Target, a GNAT family N-acetyltransferase from Pseudoalteromonas (possibly one domain of the protein): MNVAKTPRLNFRLMDENDAELLLALDSDPQVMQYLTRGKISTMETIKTEFMPRLNRYRNVAKGWGLWQVNITASEAFIGWILIRPMGFFEQPDFSDIEIGWRFKRASWGNGYAIEAAHAVLREIIKNPEVKTISASALAANIGSIKVMEKLGLKFVKAYQHRDQYGELPAVLYSCLCDQLVQR

Starting design, a minibinder of 65 residues: SELEKELAGMSLEEVKEFLKAKGLEGALENLQKFFSKHPEMYKQFSKKQMKQVLVQFAEAYKAQQ

The two are predicted to dock like this:
């Protein structure tokens, strides 16, 4: 699967050779605030934990993985869009596609997350097996929730997210593919 | 974080009063503004969960000082 460039952005499906790009993104505590409570990643963590997980769900034909986002004019890497089935590591639902994002702090406030998400989702929803798009975030991550709302996703439920840092309130947003906001 | 650890033993109301006393009431205002636009989400949080959300709003607010 390929994702057509937008007026400002171009895309590439990331693979195991992109650890340096992931380190550059995950070395900012403000980027990591709602993921690891600001604990930045190390190259060891990226190569031994993050990359092996990426390789398990990455699928070139389906477009599942991390879509690298670059500014076309400068070729600057600014972040990624995550695409995979909901529940991939437990009980995958191939009709319900999870979308996520992570962007460098300097890129925030320019509408890049929404522009990139629209471009990637436009290709993903061409698969008729895909019925819903879902996203989740910690309840305090209002920036990500605003992106979800601008994409046309609606609040479904609150739940407790449990990870190695504890248990925190999170929210699930979702919508049918034909209800996505086109931009 | 230092703020999260300091607030861990407090109730939601104690956290609100602590933030006001420390000049961090802008975090409480931001939380109130956000949830006024999201009443369905607000209904699903317990007082314990709302405290956890407020603490995260306070951390974000302090980081921008």
């Amino acid at each position: 699967m390929n994702v057509a460039k937008t007026p400002r952005l171009n895309f590439r499906l990331m693979d195991e050779n992109d650890a340096e790009l992931l380190l550059a993104l995950d070395s900012d505590p403000q980027v990591m605030q709602y993921l690891t409570r600001g604990k930045i990643s190390t190259m060891e963590t990226i190569k031994t934990e993050f990359m092996p997980r990426l390789n398990r769900y990455r699928n070139v034909a389906k477009g599942w993985g991390l879509w690298q986002v670059n500014i076309t004019a400068s070729e600057a890497f600014i972040g990624w869009i995550l695409i995979r089935p909901m529940g991939f590591f437990e009980q995958p639902d191939f009709s319900d596609i999870e979308i996520g994002w992570r962007f460098k702090r300097a890129s925030w406030g320019n509408g890049y997350a929404i522009e990139a998400a629209h471009a990637v989702l436009r290709e993903i929803i061409k698969n008729p097996e895909v019925k819903t798009i879902s996203a989740s975030a910690l309840a305090a991550n209002i920036g990500s929730i605003k992106v979800m709302e601008k994409l046309g996703l609606k609040f479904v439920k609150a739940y407790q997210h449990r990870d190695q840092y504890g248990e925190l309130p999170a929210v699930l947003y979702s919508c049918l593919c034909d209800q996505l906001v086109q931009r | 974080s230092e703020l999260e650890k300091e607030l861990a033993g407090m109730s939601l109301e104690e956290v609100k009063e602590f933030l006001k006393a420390k000049g961090l009431e802008g975090a409480l205002e931001n939380l109130q503004k956000f949830f006024s636009k999201h009443p369905e989400m607000y209904k699903q949080f317990s007082k314990k969960q709302m405290k956890q959300v407020l603490v995260q709003f306070a951390e974000a607010y302090k980081a921008q000082q």

The site centers on a largely nonpolar patch of the target, made of loop residues Ala139 and Ala140, helix residues Ile142 and Ile145, and strand residues Phe155, Ala158, Leu168, Pro169, Val171 and Tyr173. The target's polar Arg37, Glu149 and Gln160 are also within reach. The binder meets this surface mainly with helices 3 to 5 and the loops between them.

All structures here are predicted, and every effect comes from a comparison of computed interfaces, not from measurement. Each variant is built on and judged against the reference, the best design up to that point, which is initially the starting design. Mutations are always in the binder.

The mutation p.His38Asn is strongly disfavored by the calculation. His38, in the loop after helix 3, hydrogen bonds to the target's Glu149, whereas Asn38 only grazes target Glu149 and Tyr173. Asparagine can also donate a hydrogen bond, but it is shorter and probably cannot present its donor to the carboxylate as well.

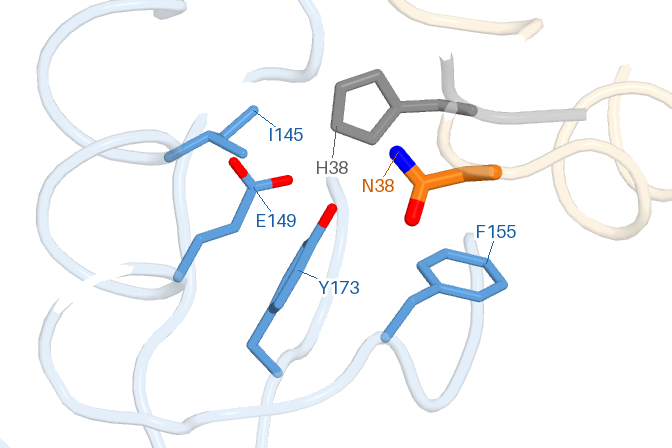
Close-up of p.His38Asn near target Ile145, Glu149, Phe155 and Tyr173, with the old side chain gray, the new one orange and target residues blue. Here and below, any dashes link polar atoms that lie close in one sampled model; some don't hold up in repeat predictions, and the text doesn't count them.

Pairing p.Gln44His with p.Gln52Met gives a large predicted loss. In the reference, both glutamines hydrogen bond to the target's backbone: Gln44 in helix 4 to Ala158, and Gln52 in helix 5 to Glu167. Methionine cannot replace such a bond, and histidine holds its polar atoms in a different geometry. The model finds no reliable placement for this variant, so there are no new contacts to inspect.

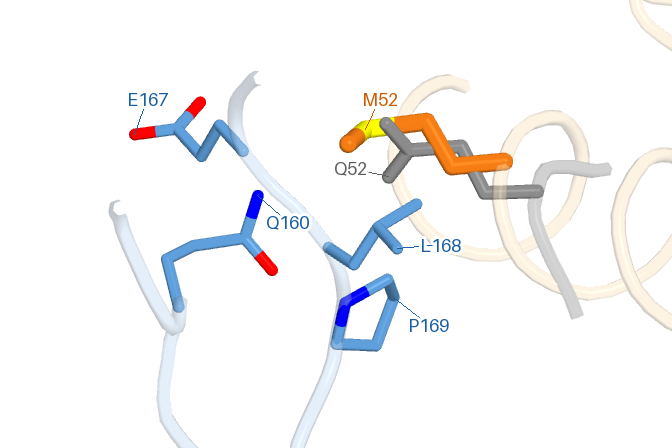
Position 52 with p.Gln52Met, beside target Gln160, Glu167, Leu168 and Pro169.

Computed binding goes down with p.Met41Val and p.Gln56Val. Met41 in helix 4 reaches across the target's Phe155, Val171 and Tyr173, while the shorter Val41 keeps only Phe155. In helix 5, Val56 retains the packing of Gln56 on target Ala140 and Leu168 and adds Tyr34. The shortened reach at 41 is the more visible cost, although the two effects are not separated.

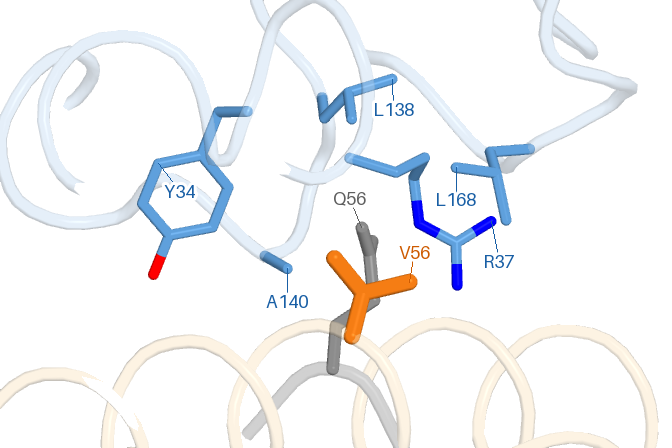
The mutation p.Gln56Val among target Tyr34, Arg37, Leu138, Ala140 and Leu168.

On its own, p.Gln56Arg is predicted to destabilize the complex greatly. Arg56 still rests on the target's Ala140, but it gives up Leu168 and brings its positive charge close to target Arg37. Repulsion between the arginines, together with the lost packing, is a likely reason.

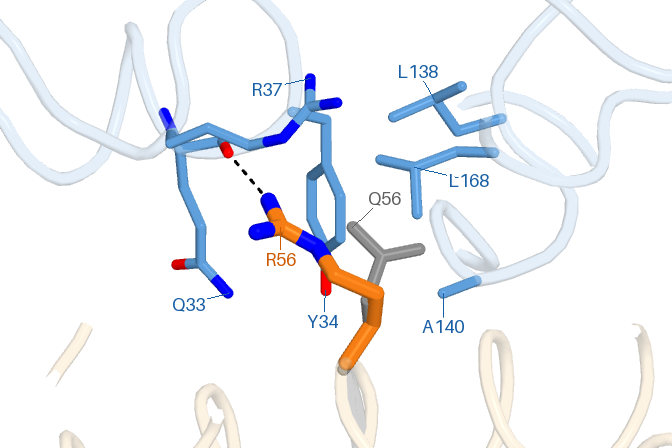
Target Tyr34, Arg37, Ala140 and Leu168 around p.Gln56Arg.

The combination of p.Glu40Asn and p.Phe57Leu leaves computed binding about where it was. Glu40 in helix 4 lies against the target's Phe155, and Phe57 in helix 5 covers target Ala140 and Ile142. Their smaller replacements merely brush Phe155 and Ala140, respectively. New packing elsewhere, including binder Phe45 on target Val171, may compensate. A tie does not displace the reference.

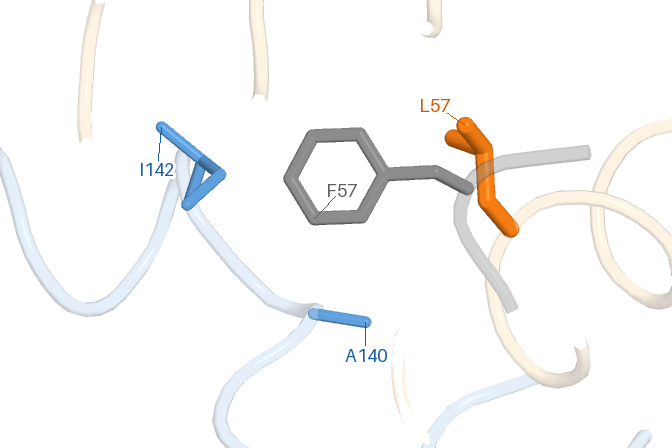
A view of p.Phe57Leu with target Ala140 and Ile142.

Taken alone, p.Gln44His is computed to be unfavorable. His44 packs on the target's Phe155 and Ala158 as glutamine does, but the hydrogen bond to the Ala158 backbone disappears, which points to that bond as the useful feature. The loss is milder than when p.Gln52Met accompanies it, suggesting that Gln52 also contributes.

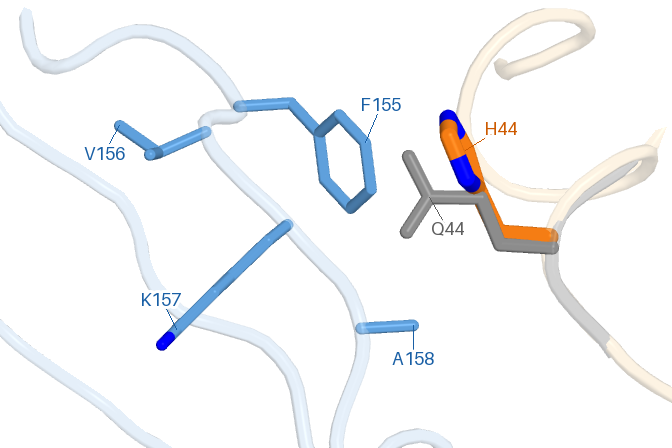
The mutation p.Gln44His alongside target residues Phe155 to Ala158.

A large predicted loss follows from p.Phe45Met with p.Gln52Asn. Phe45, in the loop before helix 5, sits on the target's Ala139, Ala158 and Pro169, where a flat ring suits the small side chains and the proline. Met45 makes only glancing contact with target Gln160 and Pro169, and Asn52 lacks the bond to the target's Glu167 backbone.

The binder also shifts. Its Phe34 leaves target Ile142 and Ile145 for Ala139, Pro169 and Val171, and its His38 no longer bonds to target Glu149. Either mutation, or both, could drive this rearrangement.

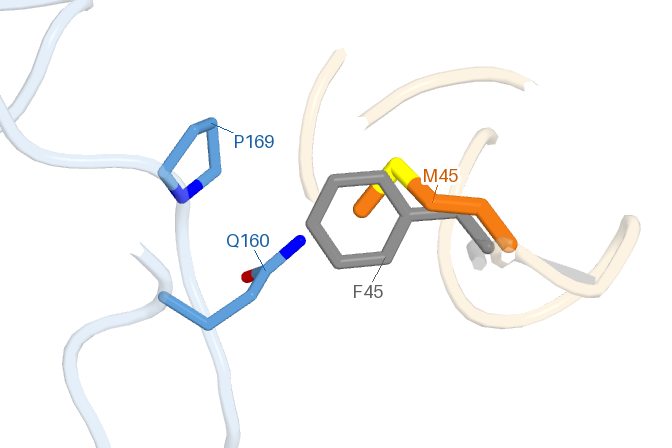
The mutation p.Phe45Met near target Gln160 and Pro169, with the old binder superposed on the new pose.

The calculation is essentially indifferent to p.Glu4Ile. Glu4 in helix 1 forms a salt bridge with the target's Arg37, and Ile4 has no lasting contact with the target. The bridge may be worth little, as is common for charge pairs exposed to water. It could also be offset by added packing of binder Phe34, His38 and Val53 on target Lys146, Glu149 and Ala139, respectively. Glu4 stays in the reference.

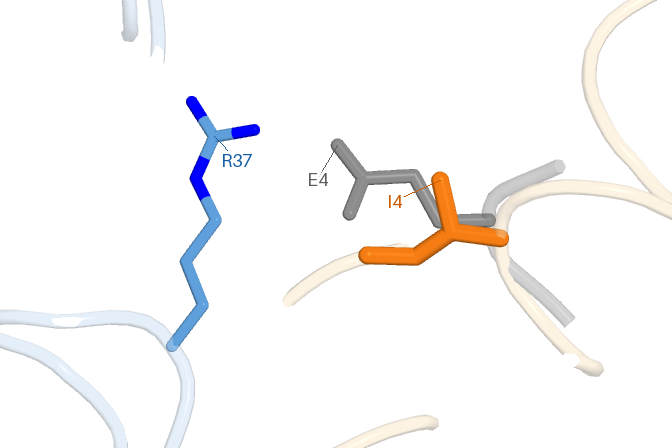
Position 4 with p.Glu4Ile, shown with target Arg37.

Together, p.Gln44Trp and p.Glu59Gln are heavily disfavored by the calculation. No dependable pose emerges. Glu59 in helix 5 only skims the target's Gln33 in the reference, so suspicion falls on the bulky tryptophan, which is unlikely to reproduce the bond from Gln44 to the target backbone. The removed charge at 59 could matter too.

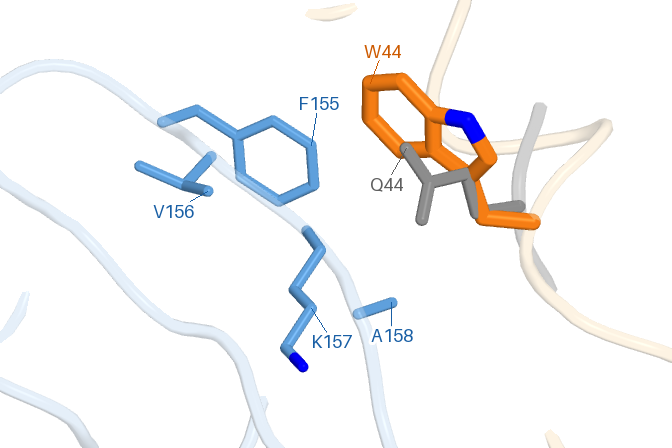
Target residues Phe155 to Ala158 next to p.Gln44Trp.

With p.Phe34Asn and p.Phe45Asp, computed binding falls sharply. Phe34 in helix 3 normally covers the target's Ile142 and Ile145, and Phe45 covers the patch around target Pro169. The variant has no trustworthy placement on the target. Small polar side chains bury less greasy surface and are costly to strip of water, particularly a charged aspartate, which plausibly explains the joint result.

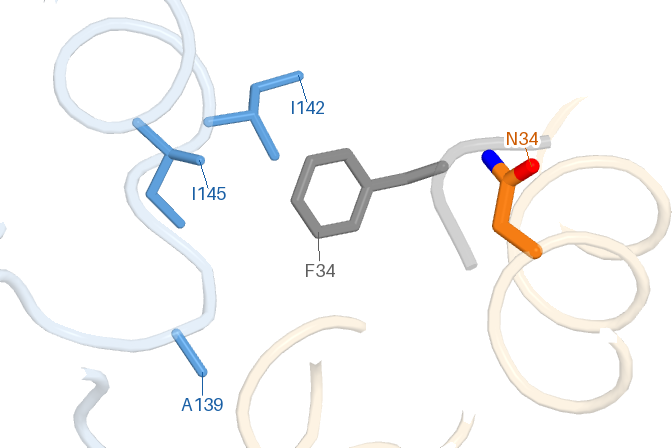
The mutation p.Phe34Asn by target Ala139, Ile142 and Ile145, with the variant superposed on the earlier design's pose.

The variant carrying p.His38Asn and p.Met41Ala is computed to be highly unfavorable. Ala41 retains only the target's Phe155. Asn38 trades the bond to target Glu149 for one to Tyr173 and packs on Phe155. Binder Phe34 moves from target Ile142 and Ile145 to Val171, and binder Phe45 loses target Ala139. A new salt bridge from binder Lys37 to target Glu149 apparently cannot make up for the disturbed nonpolar packing.

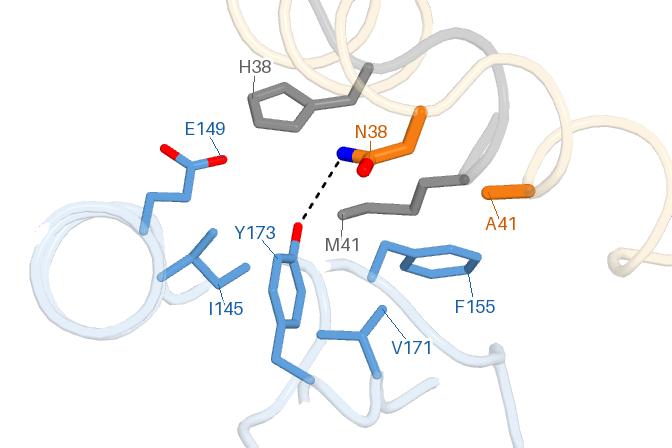
The mutations p.Met41Ala and p.His38Asn with target Ile145, Glu149, Phe155, Val171 and Tyr173.

Combining p.Glu4Val with p.Gln44Arg is predicted to destabilize the complex. Val4 drops the salt bridge to the target's Arg37, while Arg44 keeps the packing on target Phe155 and Ala158 but not the backbone hydrogen bond. Since isoleucine at 4 is tolerated and histidine at 44 is not, position 44 is the likelier cause.

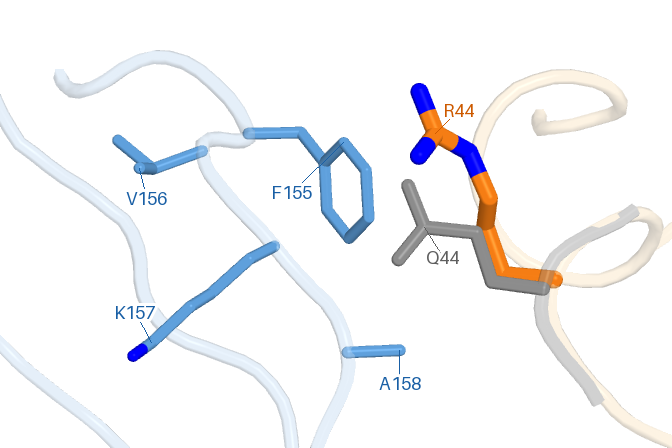
A view of p.Gln44Arg against target residues Phe155 to Ala158.

By itself, p.Met41Ala brings a large predicted loss. Ala41 scarcely reaches the target's Phe155 and Ala158, and it has no contact with Val171 or Tyr173. The binder slides: its Phe34 again abandons target Ile142 and Ile145 for Val171, and its His38 loses the bond to target Glu149. Phe34 seems to move toward the space the methionine vacates, implying that Met41 both buries surface and holds its neighbors in position.

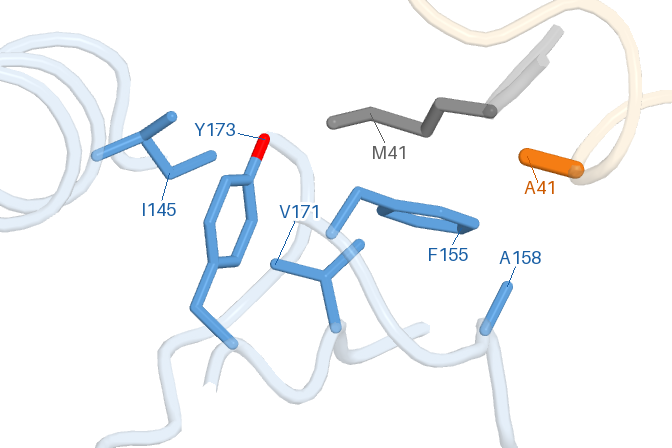
The mutation p.Met41Ala facing target Ile145, Phe155, Ala158, Val171 and Tyr173.

Computed binding drops steeply for p.Glu4Tyr with p.Gln56Asn. The model cannot settle on a pose, so contacts offer no explanation. Tyrosine cannot form the salt bridge to the target's Arg37. Asparagine is shorter than glutamine and less comfortable in a helix, so it may pack poorly on target Ala140 and Leu168. Neither mutation can be singled out.

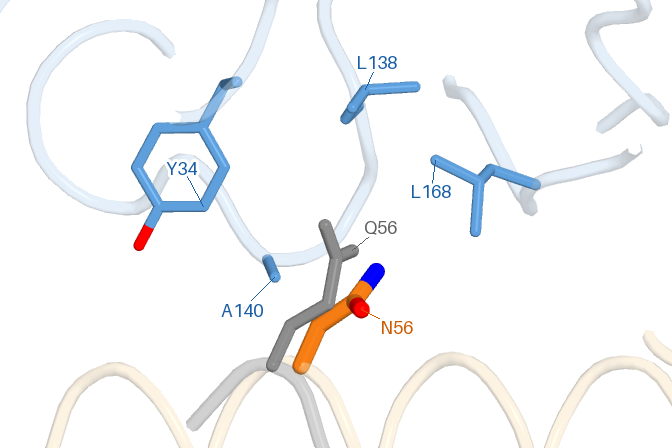
Position 56 with p.Gln56Asn, amid target Tyr34, Leu138, Ala140 and Leu168.

The mutation p.Phe57Tyr is favored by the calculation, and this variant becomes the reference. Tyr57 keeps an aromatic ring on the target's Ala140 and Ile142 and adds a hydroxyl, for which no hydrogen bond to the target appears. Binder Phe34, His38 and Val53 gain packing on target Lys146, Glu149 and Ala139, respectively. The same additions accompany the neutral p.Glu4Ile, however, so the contacts do not fully explain the improvement.

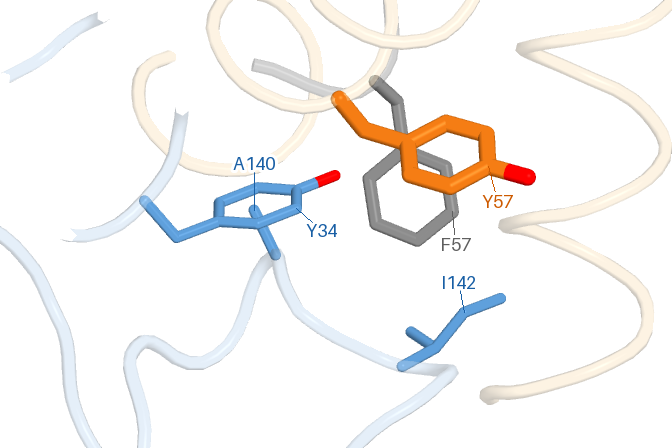
The mutation p.Phe57Tyr beside target Tyr34, Ala140 and Ile142.

Adding p.Met10Tyr and p.Gln32Glu yields a predicted gain, and both are carried forward with Tyr57 as the new reference. Position 10 is in a loop and position 32 in helix 3, and neither makes a persistent contact with the target before or after mutation. Any benefit is presumably indirect, perhaps through the binder's own fold or charge, and it cannot be assigned to one mutation.

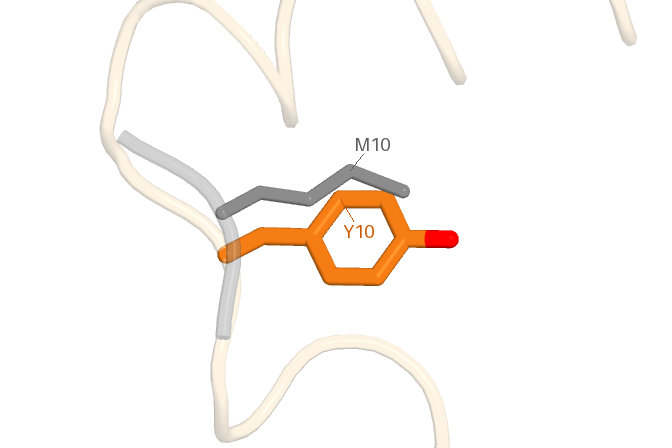
Close-up of p.Met10Tyr, with no target residue near enough to be drawn.

Against this reference, p.Leu31Tyr with p.Met41Phe is computed to be very unfavorable. Leu31 in helix 3 lightly touches the target's Ile142, and Tyr31 has no steady partner on the target. Phe41 keeps target Phe155 and Val171 but exchanges Tyr173 for Ile145. Binder Phe34, His38 and Val53 also lose their added packing. A rigid ring may fit this spot less well than flexible methionine, though Tyr31 could instead be disturbing the binder's fold.

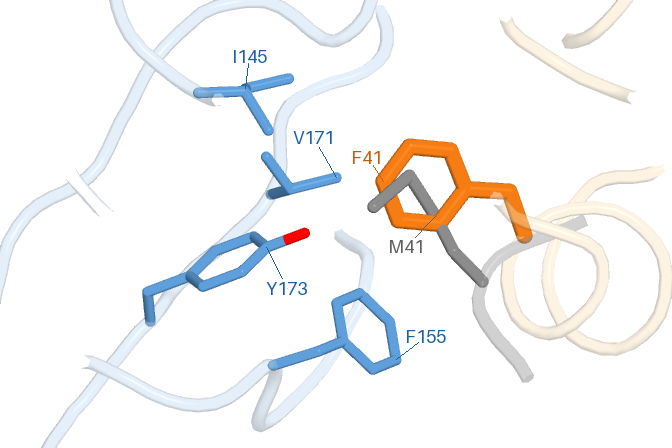
Target Ile145, Phe155, Val171 and Tyr173 around p.Met41Phe.

The best design overall carries p.Met10Tyr, p.Gln32Glu and p.Phe57Tyr. It is strongly favored over the starting design by the calculation, and its interface is predicted with confidence.

Final design: SELEKELAGYSLEEVKEFLKAKGLEGALENLEKFFSKHPEMYKQFSKKQMKQVLVQYAEAYKAQQ

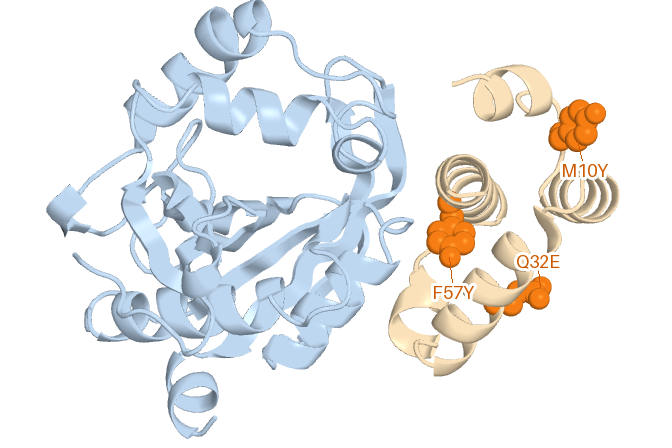
The whole final complex, with the target pale blue, the binder pale orange and the side chains that differ from the start as orange spheres.

For this target, the predictions favor a nonpolar center held in place by well-positioned hydrogen bonds. Binder position 41 is best served by a long, flexible methionine spanning target Phe155, Val171 and Tyr173. Phenylalanines suit position 34, on target Ile142 and Ile145, and position 45, on target Ala139, Ala158 and Pro169, although both are changed only in paired mutations. Position 57 prefers tyrosine to phenylalanine over target Ala140 and Ile142.

Around that center, the calculation favors binder His38 bonded to target Glu149, Gln44 bonded to the backbone of target Ala158 and, on less direct evidence, Gln52 bonded to the backbone of target Glu167. Glutamine remains the preferred residue at 56, and Tyr10 and Glu32 are favored as a pair away from the interface. The salt bridge from binder Glu4 appears dispensable. The predictions argue against shortening residue 41, putting small polar groups in place of the central rings, giving up the backbone hydrogen bonds, and placing a positive charge at 56 near the target's Arg37.